Scientist: The binder covers a mostly helical surface of a DUF222 domain-containing protein from Gulosibacter sediminis, where nonpolar side chains lie among charged and polar ones.

The target is: MSVTNFSDFSFADHSHADRLRTRFSELMGSWESLTHGRGSSEELAYSLTGADDADVLDFLQHLGAMQRQLGAAVAVVANEVAVRSDVTRGEESLARRNGCRDASDLVAEHLRVEKRDADAYVRIGKDVVGQERWNGERFVPRAPHVATALHEGELGIAHANEIVKLRHRMAPRVLEEELAEGEREIVEVAKTGMRLPDFRKVEARLEAQL

The starting minibinder, 75 residues long, is: GVSSSELSDRAAEVVADAISSGEYDLENGSEETLFDIAREALLELVGPDPTPDDLDRIEVFARLDARFLIRELRR

Backbone model:
Amino acid sequence: MSVTNFSDFSFADHSHADRLRTRFSELMGSWESLTHGRGSSEELAYSLTGADDADVLDFLQHLGAMQRQLGAAVAVVANEVAVRSDVTRGEESLARRNGCRDASDLVAEHLRVEKRDADAYVRIGKDVVGQERWNGERFVPRAPHVATALHEGELGIAHANEIVKLRHRMAPRVLEEELAEGEREIVEVAKTGMRLPDFRKVEARLEAQL
Amino acid sequence: GVSSSELSDRAAEVVADAISSGEYDLENGSEETLFDIAREALLELVGPDPTPDDLDRIEVFARLDARFLIRELRR
């Protein structure tokens, strides 16, 4: 998919709600398989005791897919909170009206997470939601490949945060076309599920070559 | 199974060895040739009957390391 213009970067075919519904349905199917189709609702820990390793790991993978899909929605909402809490709004700032210093505090309170986790959602959200023009149209997101992978539930928040930070460091030094290709490449690595310590080594190699 | 980190490390090793041994011709070779060399090595590492996930990850790391090394040597 080309992400160089707004019409190519549409989620119209697969809204956030459709994605969440799909991931939930897949998770429930995995849950039914874990119980071998029994009609009774059993306590989860008990059901897991009787499952073989493959079924446990399959269920865990579906939980992960659902978690990633929820993270995508959270990032989008966090951006909206940040837009409404911009310092230029003064007393009309959403965060201030709710007793918070900034958007990250308000997001952290509602998600019941640490400030650094909320900061990550806000940072990601800013880069994956296109900014609005004066005529109501939206720009292509700053991180279009992160935006796509996140929307599809294929990218976790920790990886997304790393990639967004990499883009911010590199943006002043490289052409946008080179930055976008690097983003695409590193997003594909993140989608393999590579753990963060090793992922950071790949990021360092990419950064050195840009 | 084989982890993504193992695939990445192996691909990097194979592409470097291909150039140093002369199996890959740096002056006249294409990126696709180096990618194919890396892909075959990763298929061997994974073993018989690779899963679709194995195949997807092999494609990612074989291409990544081929591109990175070519970019490094042609700078």

Colleague: All structures and outcomes here are computed rather than measured, so real binding may differ. Each variant is compared with the template, meaning the best design so far.

Scientist: What does S8D+R57N+E72W do? In binder helix 1, Ser8 grazes target Met194 and Val202. In helix 3, Arg57 rests against target Thr192 and Glu72 brushes Gln209.

Colleague: It comes out far behind in the prediction, with no reliable placement on the target. No single replacement can be blamed.

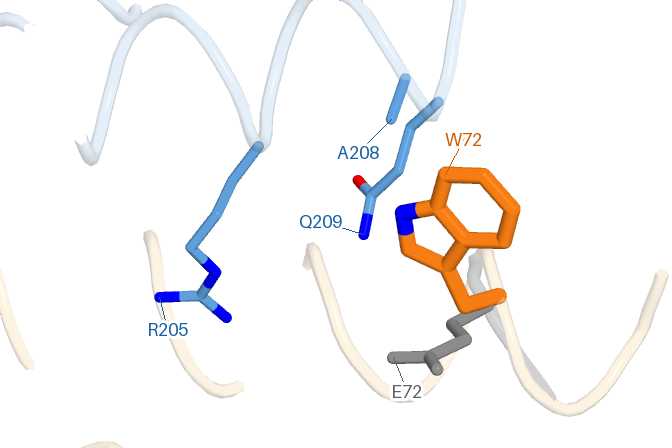
E72W overlaid on the template's pose, with the old side chain gray, the new one orange, and target Arg205, Ala208 and Gln209 blue. Throughout, dashed lines are the polar contacts of just the one model drawn; the description keeps to bonds found in a majority of the models.

Scientist: And L64P+R71Y+R75I? In helix 3, Leu64 touches target Val189 and Arg71 forms a salt bridge with Glu185. The binder's terminal Arg75 hydrogen-bonds to the backbone of target Ala208.

Colleague: This scores far below the template, and its binding mode is uncertain. Proline may disrupt the helix, though its effect isn't isolated.

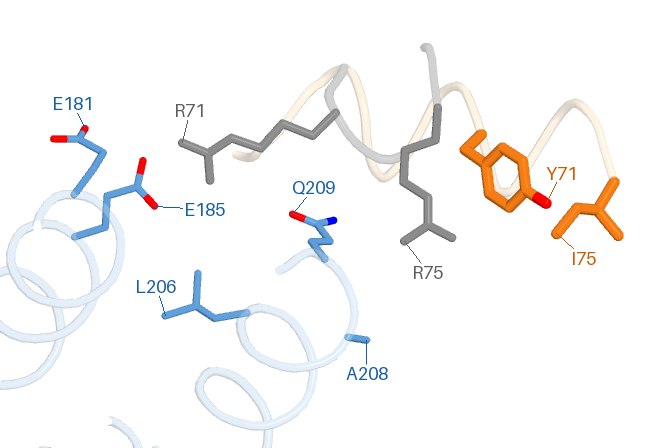
R71Y and R75I overlaid on the template's pose, near target Glu185, Ala208 and Gln209.

Scientist: F61I+R71M+E72L changes binder Arg71 and Glu72 along with Phe61, which sits in helix 3 against target Val189, Thr192 and Met194. What happens?

Colleague: It is predicted to bind much worse, and no convincing complex emerges. Isoleucine may cover that patch less well than a ring, but the other replacements could contribute.

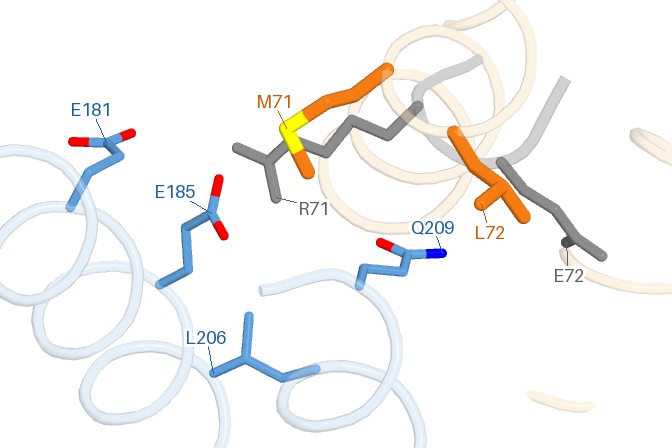
R71M and E72L overlaid on the template's pose, near target Glu185 and Gln209.

Scientist: What about R71H alone, replacing the partner of target Glu185?

Colleague: That is expected to hurt greatly. The binder has no dependable pose, so contacts can't tell us whether losing arginine or gaining histidine is responsible.

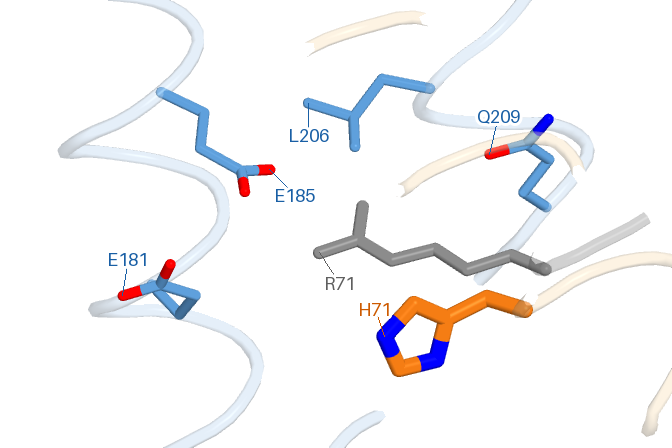
R71H beside target Glu181, Glu185, Leu206 and Gln209.

Scientist: And R71T, at the same salt bridge?

Colleague: It scores about level, so the template stays. Thr71 leans on target Gln209, while binder Arg67 gains packing with Glu185 and binder Phe68 with Val202. Arg67 loses its bridge to target Glu181, and binder Ser5 its packing with Asp198. The Arg71 bridge therefore seems dispensable when other contacts compensate.

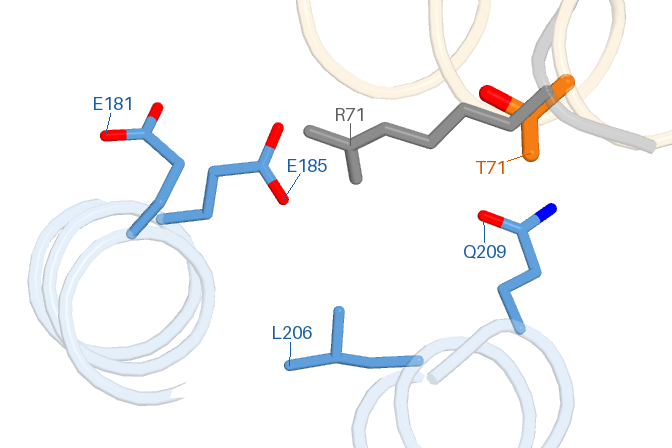
R71T beside target Glu181, Glu185, Leu206 and Gln209.

Scientist: How does S8A+R67Y+E72K fare? Binder Ser8 and Glu72 make only glancing contact, while Arg67 in helix 3 pairs with target Glu181 and Glu185, near Arg184.

Colleague: It falls far behind in the prediction, without a settled position. Tyrosine can't replace arginine's charge, a plausible cause among these replacements.

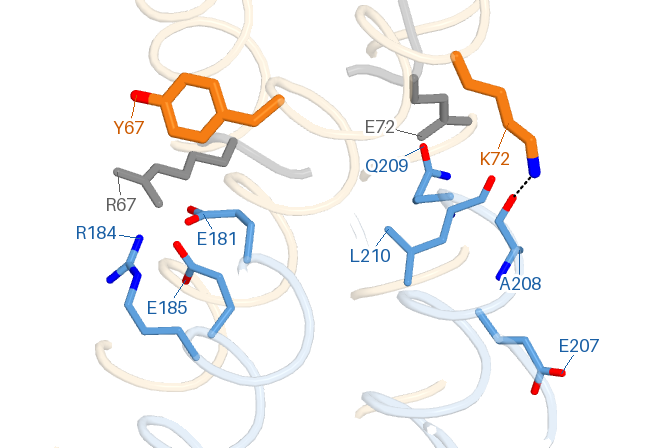
R67Y and E72K with target Glu181, Arg184, Glu185 and Gln209.

Scientist: V60A shortens a helix 3 side chain lying against target Glu188, Val189 and Thr192. What follows?

Colleague: Much worse binding is predicted, and the binder can't be placed reliably. Alanine is probably too small to fill that space.

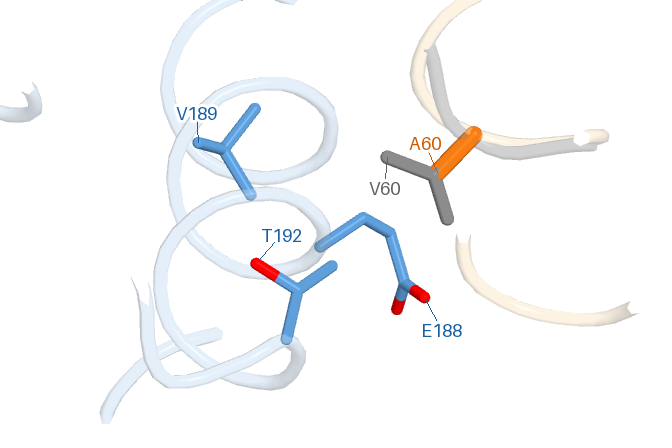
V60A overlaid on the template's pose, facing target Glu188, Val189 and Thr192.

Scientist: S5A shortens a helix 1 side chain that touches and hydrogen-bonds to target Asp198. What follows there?

Colleague: The variant comes out ahead in the prediction and becomes the template. Ala5 still touches Asp198, without the hydrogen bond. The contacts don't explain the gain, but alanine's preference for helices might.

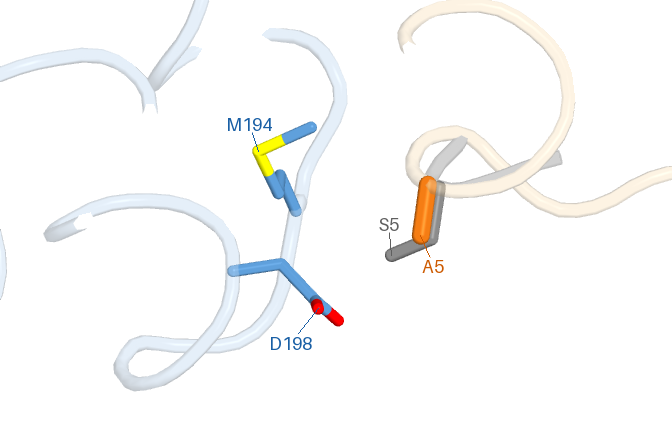
S5A beside target Met194 and Asp198.

Scientist: What about F61Y, adding a hydroxyl to the ring on target Val189, Thr192 and Met194?

Colleague: It scores far below the template, leaving no trustworthy pose. This design may have trouble accommodating the hydroxyl.

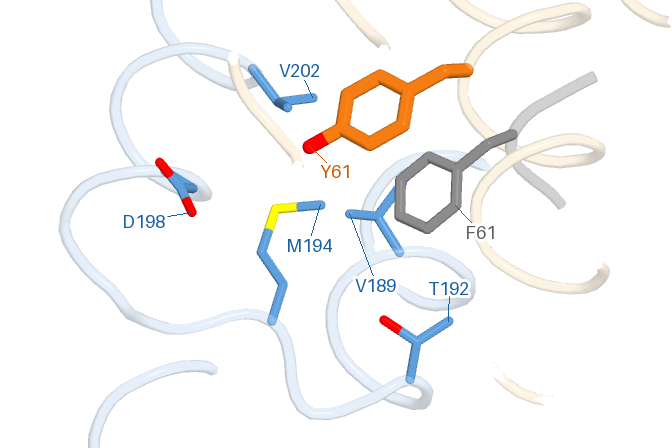
F61Y with target Val189, Thr192, Met194, Asp198 and Val202.

Scientist: And S4D+V60W+E72Q? Ser4 in helix 1 hydrogen-bonds to target Thr192 and touches Met194. Binder Val60 sits against the Val189 patch, and Glu72 now hydrogen-bonds to target Gln209.

Colleague: Together they are expected to hurt badly, and the complex is poorly defined. Tryptophan may be too large for valine's space, though the other replacements cloud that reading.

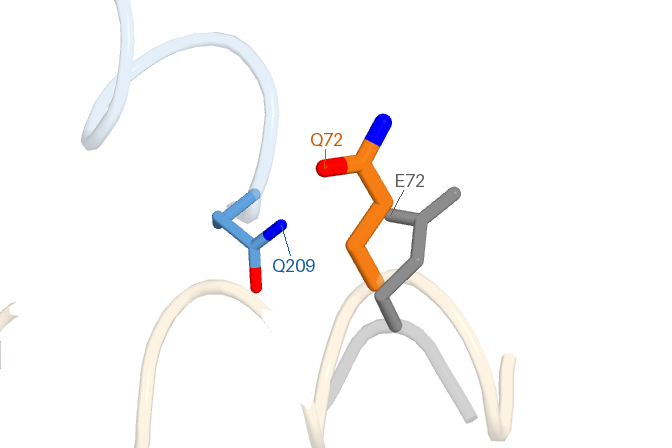
E72Q overlaid on the template's pose, beside target Gln209.

Scientist: R67E reverses the charge facing target Glu181, Glu185 and Arg184. Which way does it go?

Colleague: Far behind in the prediction, with no clear docking position. Repulsion from the glutamates probably outweighs any attraction to Arg184.

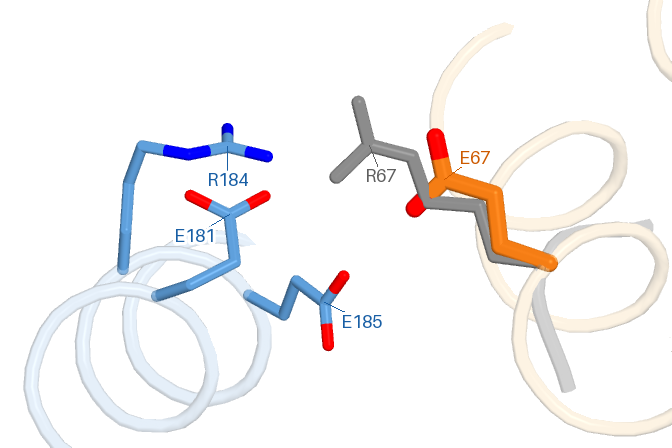
R67E overlaid on the template's pose, near target Glu181, Arg184 and Glu185.

Scientist: How about L64A+R71L+R75Y, at the residues that contact target Val189, Glu185 and Ala208, respectively?

Colleague: It is predicted to bind far worse, and its placement is unreliable. Losing leucine's nonpolar bulk at position 64 could matter, but that isn't tested separately.

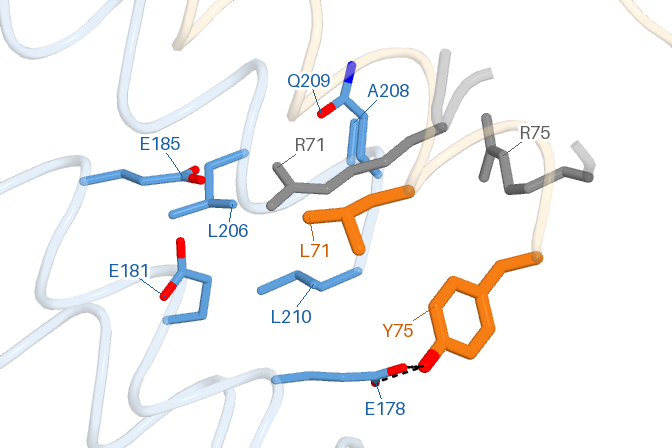
R71L and R75Y with target Glu185, Leu206, Ala208 and Gln209.

Scientist: What of S4N+S8N+D65Q? Binder Ser4 contacts target Thr192 and Met194, and Ser8 skims target Met194, Val202 and Arg205. Asp65 in helix 3 forms a salt bridge with that arginine.

Colleague: This scores above the template and takes its place. Asn4 hydrogen-bonds to the Thr192 backbone, both new asparagines rest on Met194, and Gln65 hydrogen-bonds to Arg205. Binder Leu64 and Phe68 gain contact with Val202, while Ala5 loses its packing with target Asp198. A closer fit over the nonpolar patch may explain the gain, which belongs to the whole set.

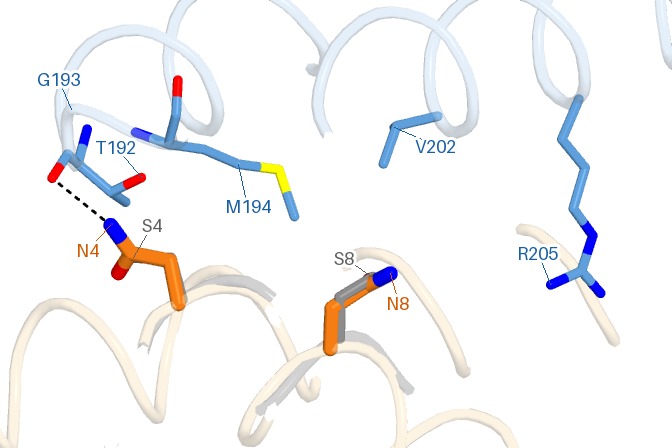
S4N and S8N near target Thr192, Gly193, Met194, Val202 and Arg205.

Scientist: F35V lies in binder helix 2, where Phe35 has no consistent target contact. What is its effect?

Colleague: The prediction is essentially unchanged, and the template is kept. Val35 makes no lasting contact either, which may be why.

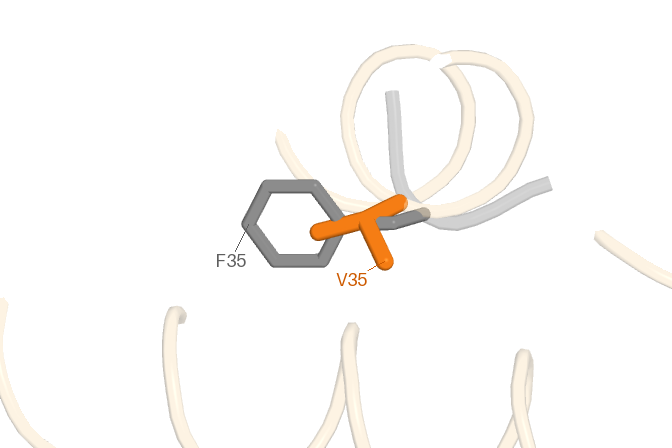
F35V, with no target residue near enough to be drawn.

Scientist: How does F61Y do on this template, where Phe61 still meets target Val189, Thr192 and Met194?

Colleague: It comes out behind in the prediction. Tyr61 hydrogen-bonds to Thr192 and lies against it and Met194, but loses Val189. Binder Asn4 also loses its packing with Met194. The new bond apparently doesn't repay those losses.

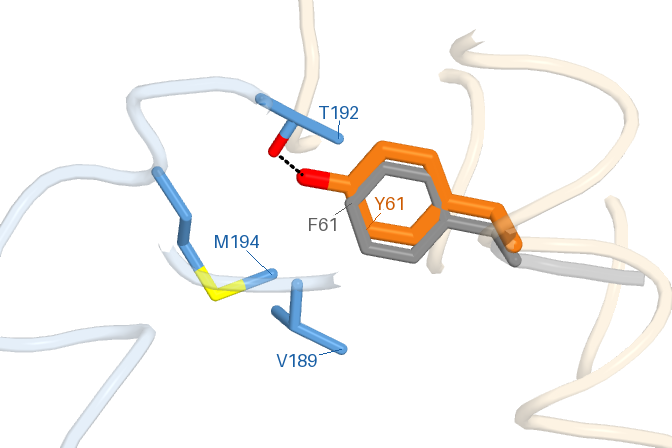
F61Y facing target Val189, Thr192 and Met194.

Scientist: And F61L, on that same patch?

Colleague: It is expected to hurt. Leu61 only grazes target Val189 and Met194, suggesting that a nonpolar side chain also needs the ring's reach.

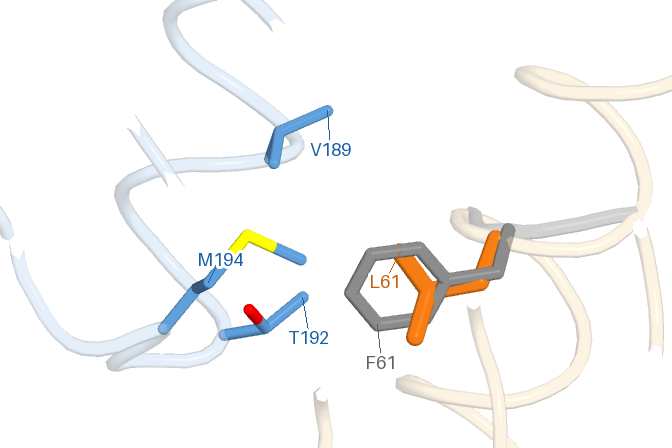
F61L facing target Val189, Thr192 and Met194.

Scientist: What about F35V+F61Y+L69A? Binder Phe35 has no steady contact, Phe61 covers that patch, and Leu69 in helix 3 just brushes target Arg205.

Colleague: It is predicted to bind better and becomes the template. Tyr61 now hydrogen-bonds to target Thr192 while staying against Val189, Thr192 and Met194. Val35 still lacks steady contact, and Ala69 only brushes Arg205. Since F35V alone is neutral and F61Y alone unfavorable, the gain involves L69A or the combination. Perhaps smaller side chains let the helices settle around the tyrosine.

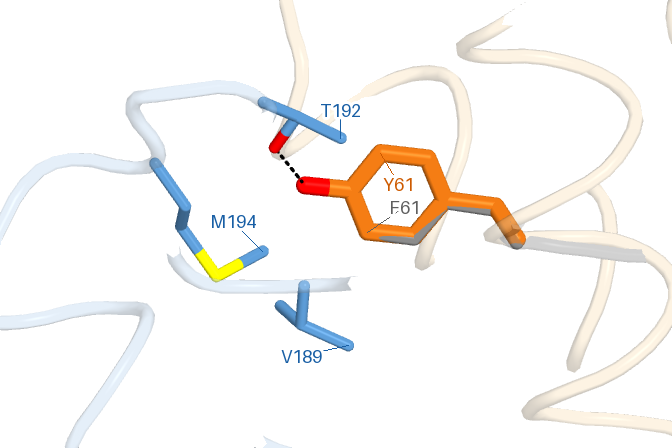
F61Y beside target Val189, Thr192 and Met194.

Scientist: And N4Q+F68L+E72I? Binder Asn4 contacts target Thr192 and Met194. Phe68 in helix 3 lies across target Val202, Arg205, Leu206 and Gln209, with a backbone hydrogen bond to Gln209, which binder Glu72 lightly touches.

Colleague: It scores far below the template, with no credible pose. Leucine may not span the surface that the ring covers, although the other replacements could share responsibility.

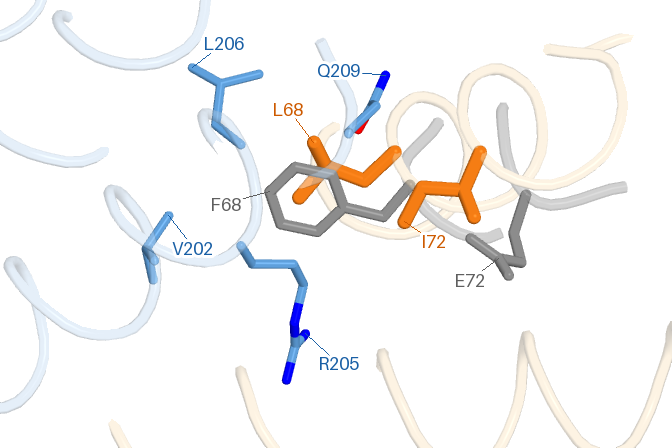
F68L and E72I with target Val202, Arg205, Leu206 and Gln209.

Scientist: Which design is best overall?

Colleague: The one carrying S4N+S5A+S8N+F35V+F61Y+D65Q+L69A. It comes out far ahead of the start in the prediction, with a confidently modelled interface.

Its sequence is: GVSNAELNDRAAEVVADAISSGEYDLENGSEETLVDIAREALLELVGPDPTPDDLDRIEVYARLQARFAIRELRR

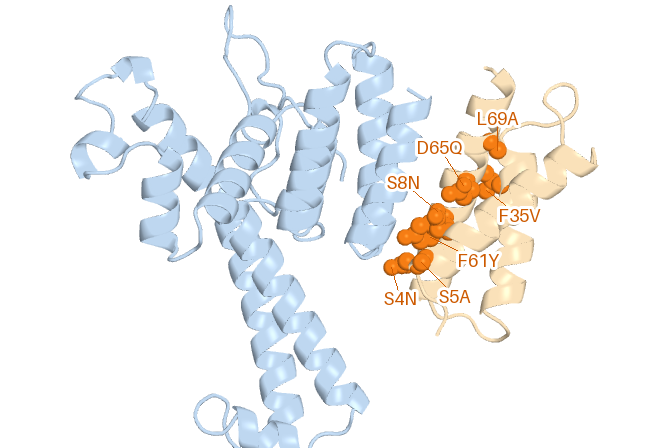
The final complex, with the target pale blue, the binder pale orange, and side chains that differ from the start as orange spheres.

Scientist: So what does this target want from a binder?

Colleague: The predictions favor a helix with a fitted nonpolar face. That means binder Val60 and Leu64 against target Val189, an aromatic ring at binder position 61 over Val189, Thr192 and Met194, and binder Phe68 across Val202, Arg205, Leu206 and Gln209. The case for Leu64 and Phe68 rests on contacts and combined replacements. Tyrosine at 61 is favored only alongside F35V+L69A, where it adds a hydrogen bond and keeps its packing.

Around that face, they favor a positive side chain at binder position 67 for target Glu181 and Glu185, and alanine at binder position 5. Neutral amides at 4, 8 and 65 are favored as a set, meeting target Thr192, Met194 and Arg205. Binder position 71 accepts arginine or threonine, at least in the starting design.

They argue against shrinking Val60 to alanine, putting leucine at 61, reversing the charge at 67 or placing histidine at 71.